# Reading the interface between a minibinder and YafP

Let's begin with an arginine. It sits on a helix of our target, the putative bacterial N-acetyltransferase YafP, and offers a partner both a long stem to lean on and a positively charged tip that donates hydrogen bonds. Facing it is a helical minibinder of 87 residues. Bear in mind that every structure and outcome here is computed, and none has been measured at the bench.

Here is the target: MKIRRFRIGDEAALFRVYFSAIHDVASRDYTPEQVEAWAPADLDADLWAHRVRGIRPFIVEIADEVVGYADVQEDGYIDHFFVSGAHPRQGIGTRLMARIHEEARSLGLTALTSDVSKSAEPFFALHGFHVVERRFPVRRGVTLQNALMRKVLSHRG

And here is the starting design: STEEAYLEALRAILEALREGPRSPAAKARVRRLANQNFFNLAFLEAILEVADGPSRERWERLRELARDYFESIGLDPRPFLEELRRE

Our arginine is Arg51, and its helical neighbours on the target include Asp46, Leu47 and His50. The site also takes in Asp75 and Tyr77 in one loop region, and Val138, Arg139, Arg140 and Gly141 in another.

Now look across at the binder. On helix 1, Thr2 and Tyr6 rest against the target's Gly141, and Ala5 against Val138. On helix 2, Arg32 pairs with Asp75, Asn35 meets Arg51, and Gln36 reaches Tyr77 and Arg139. A loop then leads to helix 3, where Leu41 lies across the target's Asp46, Leu47 and His50, and Leu44 leans on His50. We compare each mutant with the best design so far, beginning with this one.

## F39L

Our first mutant, F39L, is predicted to weaken binding. Phe39 sits in the binder's loop and only grazes the target's Leu47, yet with leucine there, the binder cannot be placed reliably. So faint a contact does little to explain the result. We keep the starting design.

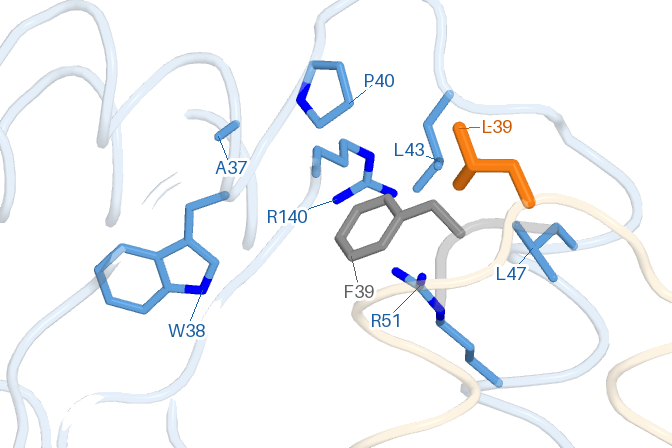
F39L, with the old side chain in gray, the new one in orange and target residues, including Leu47, Arg51 and Arg140, in blue. Throughout, dashed lines are the polar contacts of just the one model drawn; a bond that most other predictions lack is treated as absent in the text.

## L48R

On helix 3, L48R underperforms in silico. The binder's Leu48 just brushes the target's His50, and the arginine mutant has no dependable bound arrangement. Perhaps extra positive charge is unwelcome on a surface that already carries Arg51. The starting design stays.

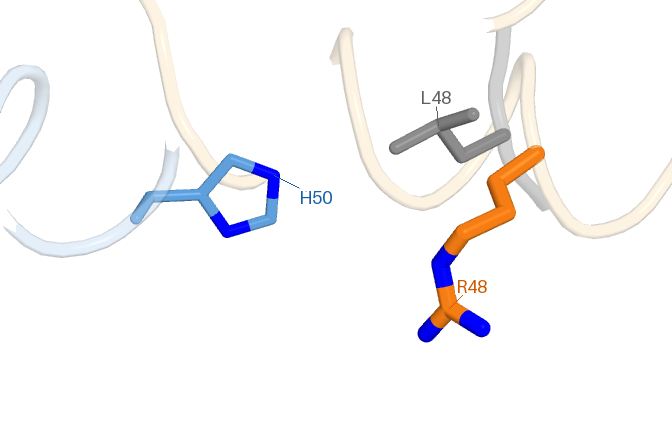
L48R beside the target's His50.

## F39D

Back in the loop, F39D comes out far ahead in the prediction. Where phenylalanine hardly reaches the target, Asp39 forms salt bridges with Arg51 and Arg140 and rests against the latter. The backbone of the binder's Phe38 also gains a hydrogen bond to Arg51, although Leu44 loses its packing against His50.

Compare that with leucine at the same position. Removing the ring is evidently not enough, and the likely advantage is a negative charge placed between target arginines. This mutant becomes the best design so far.

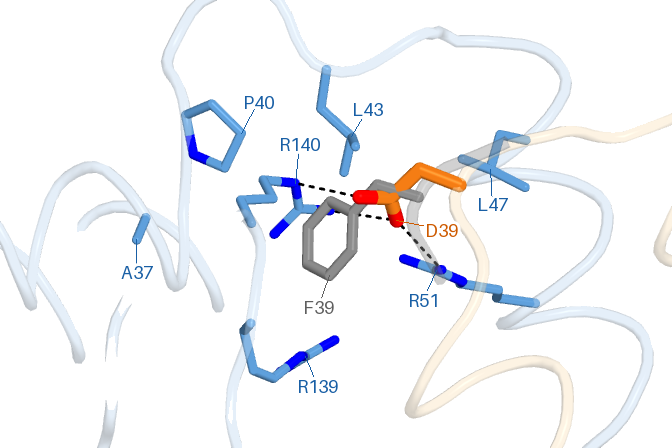
F39D among target residues including Leu47, Arg51, Arg139 and Arg140.

## N35I+D39T+E45S

The combination N35I+D39T+E45S is predicted to be strongly deleterious. Beforehand, the binder's Asn35 lies against Arg51 and bonds to it through its backbone, Asp39 bridges Arg51 and Arg140, and Glu45 on helix 3 skims His50. Afterwards, no trustworthy complex emerges. Neutral threonine cannot make those salt bridges, which makes it a suspect, but the substitutions arrive together and we cannot divide the blame. None is kept.

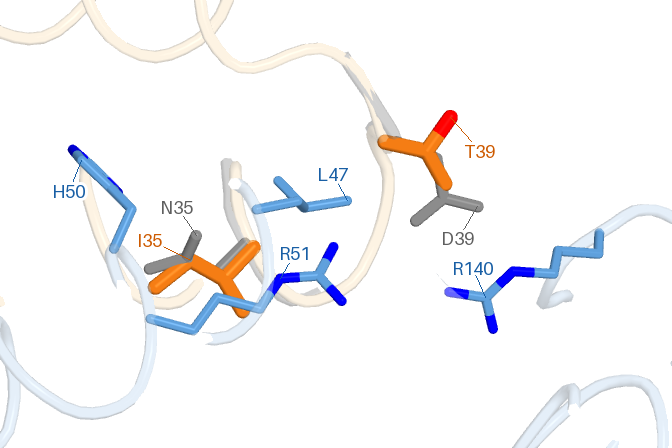
D39T and N35I, with the mutant laid onto the earlier design's pose, near the target's Leu47, His50, Arg51 and Arg140.

## N40D

What about an acid at the next loop position? N40D is predicted to be neutral. Asparagine and aspartate alike make only glancing contact with the target's Leu47, and the new charge finds no partner. Negative charge seems to count only where it can reach something. Asn40 stays.

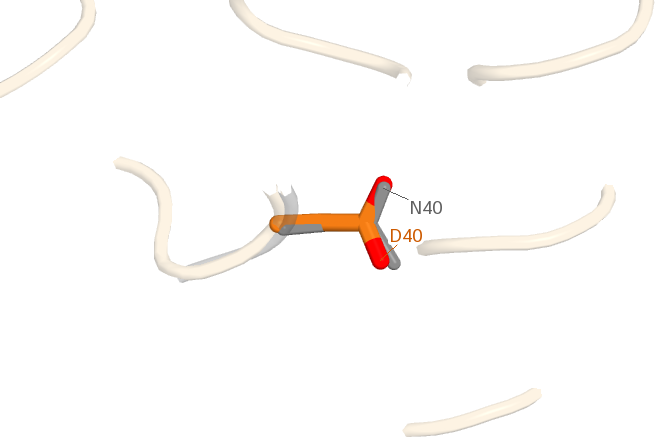
N40D, with no target residue close enough to be drawn.

## R32K+D39E+L41N

With R32K+D39E+L41N, the design falls far behind in the prediction. In the best design so far, Arg32 pairs with the target's Asp75 and lies on Tyr77, Asp39 engages Arg51 and Arg140, and Leu41 covers Asp46 and His50. The mutant has no convincing placement at all.

Notice that lysine and glutamate preserve charge while changing shape or reach, and asparagine makes a hydrophobic contact polar. Any of these could matter, and this mutant cannot tell us which. We leave all three behind.

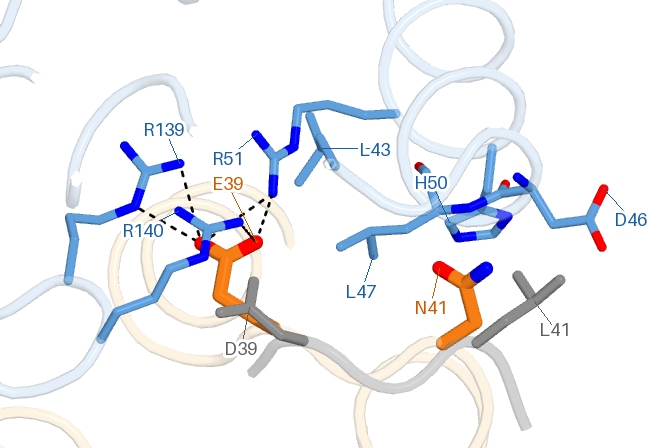
D39E and L41N, with target residues including Asp46, His50, Arg51 and Arg140.

## T2V

At the start of helix 1, T2V is predicted to strengthen binding greatly. By this stage Thr2 only skirts the target's Val138 and Gly141, whereas Val2 settles against Gly141. Elsewhere, the binder's Tyr6 gains packing with Val138 and a hydrogen bond to the Gly141 backbone, and the Asn35 backbone bonds to Arg139. The binder's Arg31 gives up its contact with Gly54.

Valine is nearly threonine's shape, with a methyl in place of the hydroxyl. That plausibly suits close approach to a glycine and helps seat the helix. We carry T2V forward with F39D.

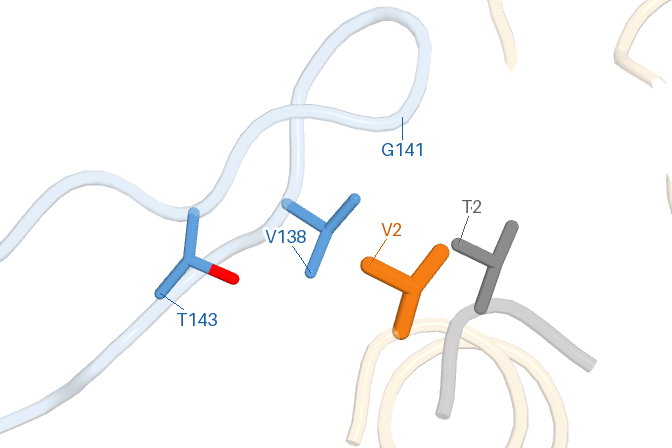
T2V next to the target's Val138, Gly141 and Thr143.

## N35H

On helix 2, N35H comes out behind in the prediction. Asn35 rests on Arg51, hydrogen bonds to it, and uses its backbone to bond to both Arg51 and Arg139. His35 keeps the Arg51 contacts, drops Arg139, and adds packing and a hydrogen bond with His50. The binder's Arg31 also gains bonds to His50, and Arg32 touches Asp79.

But look at the binder's loop. Phe38 loses its backbone bond to Arg51, and Asp39 loses salt bridges to Arg51 and Arg139. Those losses seem to outweigh the gains, and the mutant is set aside.

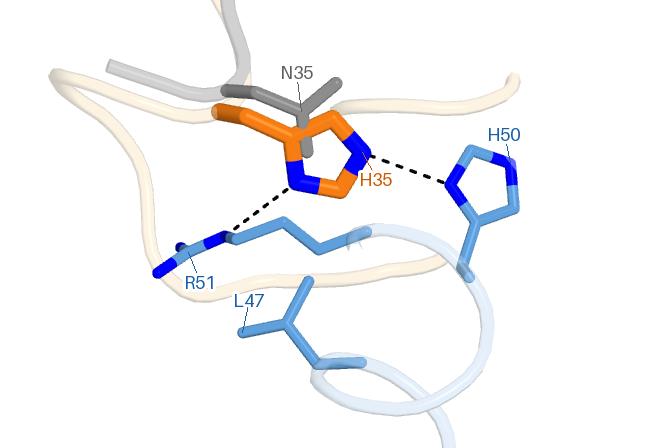
N35H with the target's Leu47, His50 and Arg51.

## F38I+N40Y+L44E

The mutant F38I+N40Y+L44E underperforms by a wide margin in silico. In the loop, Ile38 retains the backbone bond to Arg51, and Tyr40, like asparagine, scarcely meets Leu47. On helix 3, Glu44 replaces a marginal leucine contact with a hydrogen bond to His50 and a salt bridge to Arg51. The binder's Tyr6 even gains a bond to the Arg140 backbone.

These contacts do not explain the outcome, so be wary of judging a design by its visible bonds. None of the substitutions goes forward.

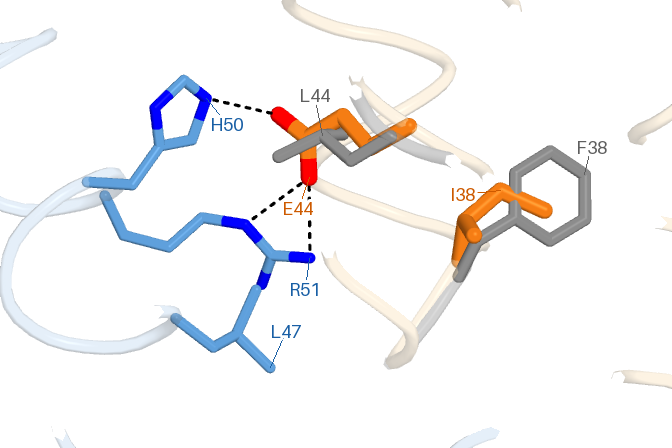
L44E and F38I near the target's Leu47, His50 and Arg51.

## R32F

On helix 2, R32F is predicted to weaken binding severely. Arg32 offers a salt bridge to the target's Asp75 as well as packing against Tyr77, and with phenylalanine the binder's position becomes uncertain. A ring could in principle lie against tyrosine, but it cannot pair with an aspartate, which is probably the cost. We retain Arg32.

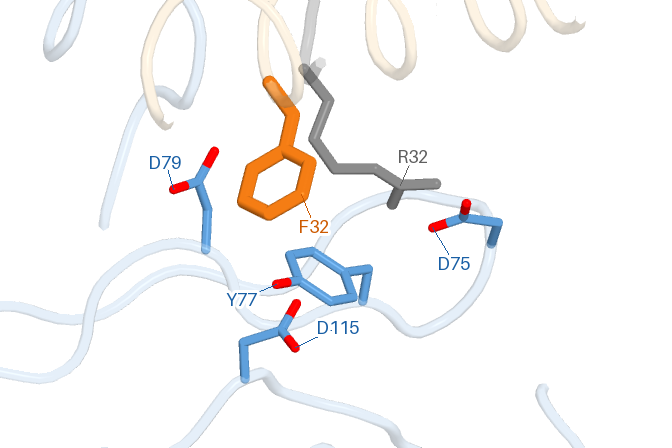
R32F with the target's Asp75, Tyr77, Asp79 and Asp115.

## N40T

In the loop, N40T is predicted to be deleterious. Both side chains only brush the target's Leu47, so the contacts offer no reason. One possibility is that asparagine and aspartate accommodate a loop conformation that branched threonine disfavors. Again Asn40 stays.

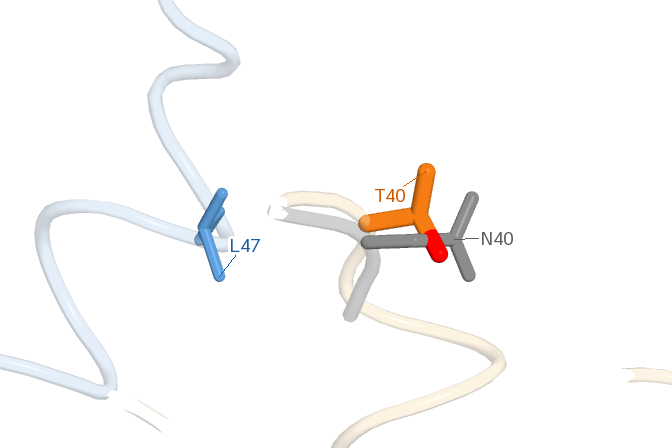
N40T beside the target's Leu47.

## L44Y

L44Y, on helix 3, lands far behind in the prediction. Leu44 lies at the fringe of the target's Leu47 and His50. Tyrosine does press against His50, but the binder's Asp39 loses a hydrogen bond to the Arg140 backbone. The larger ring may buy its contact by disturbing the loop's fit. We keep leucine.

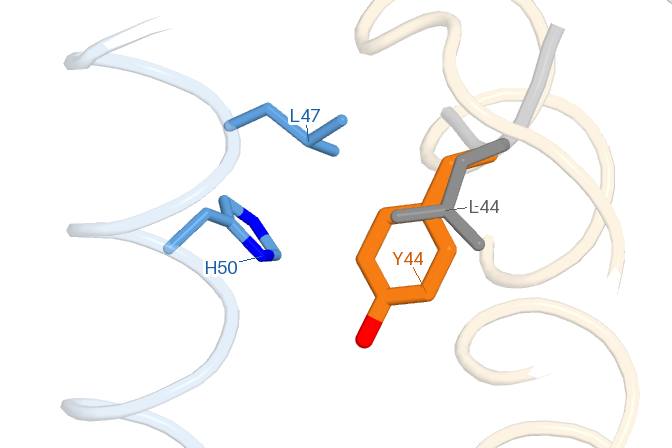
L44Y with the target's Leu47 and His50.

## N35H+E45L+L48E

Together, N35H+E45L+L48E outperforms the best design so far in silico. His35 preserves asparagine's packing and hydrogen bonds with Arg51, loses the link to Arg139, and leans on His50. On helix 3, Glu45 has no consistent partner, but Leu45 rests on His50. Glu48 turns leucine's passing touch into packing and a hydrogen bond with that same target histidine.

There is a price: the binder's Tyr6 loses its Val138 packing and Gly141 bond, and Gln36 its backbone bond to Arg139. This time, though, Phe38 and Asp39 hold on to Arg51. Since N35H alone falls behind, the helix 3 substitutions appear to make the difference, perhaps by helping surround His50, although we cannot separate their roles. All three are carried forward.

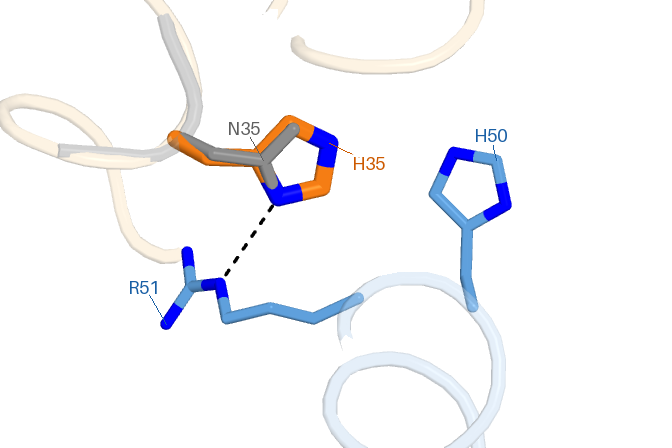
N35H alongside the target's His50 and Arg51.

## D39M

For D39M, the prediction is a large weakening of binding. The loop's Asp39 pairs with the target's Arg51 and lies against Arg140, while the methionine mutant finds no reliable seat. Like phenylalanine and leucine, methionine has no charge to offer these arginines, which likely explains the result. Asp39 stays.

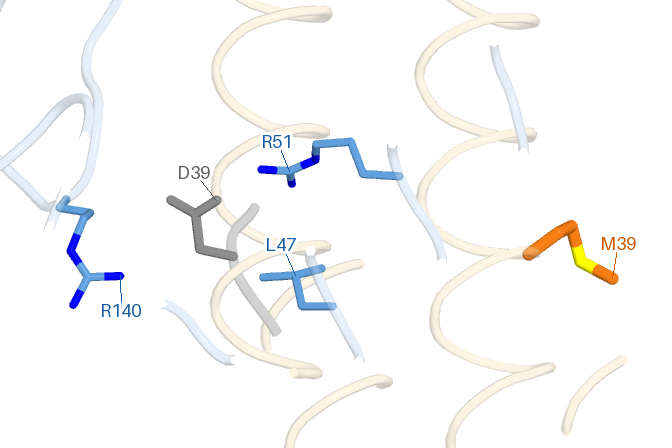
D39M, with the mutant laid onto the earlier design's pose, near the target's Leu47, Arg51 and Arg140.

## F38Y

Next door in the loop, F38Y comes out about level in the prediction. Either residue bonds to Arg51 through its backbone, so an added ring hydroxyl presumably has little to contribute. The binder's Tyr6 regains its Val138 and Gly141 contacts without a clear benefit. We keep Phe38.

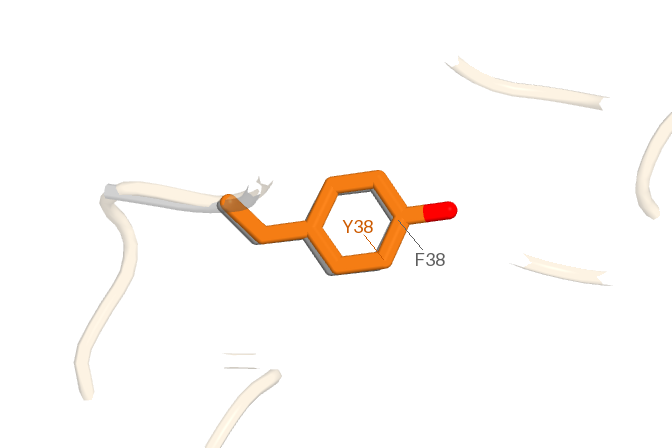
F38Y, with no target residue near enough to appear.

## T2V+N35H+F39D+E45L+L48E

The best design overall carries T2V+N35H+F39D+E45L+L48E. It far outperforms the start in silico, and its interface is predicted with confidence.

Here is its sequence: SVEEAYLEALRAILEALREGPRSPAAKARVRRLAHQNFDNLAFLLAIEEVADGPSRERWERLRELARDYFESIGLDPRPFLEELRRE

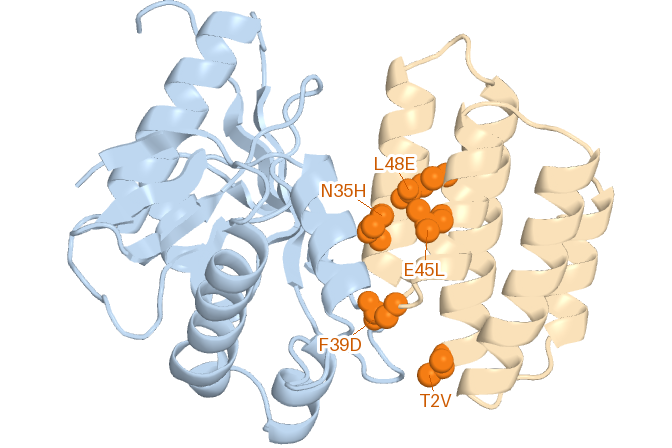
The whole final complex, with the target in pale blue, the binder in pale orange and side chains that differ from the start as orange spheres.

So what does YafP want from a binder? The predictions favor aspartate at binder position 39, facing the target's Arg51 and Arg140, with the backbones of positions 35 and 38 also bonding to Arg51. They favor arginine at 32 against Asp75 and Tyr77, and a small hydrophobic valine at 2 against Val138 and Gly141. Around the target's His50, they favor the binder's His35, Leu45 and Glu48 as a set. The binder's Ala5, Arg31, Gln36 and Leu41 complete the modelled interface, though none is tested alone.

They disfavor hydrophobic side chains at 39, phenylalanine at 32, threonine at 40, tyrosine at 44, arginine at 48, and histidine at 35 on its own. Above all, they favor new contacts that leave the binder's loop engaged with the target's arginines.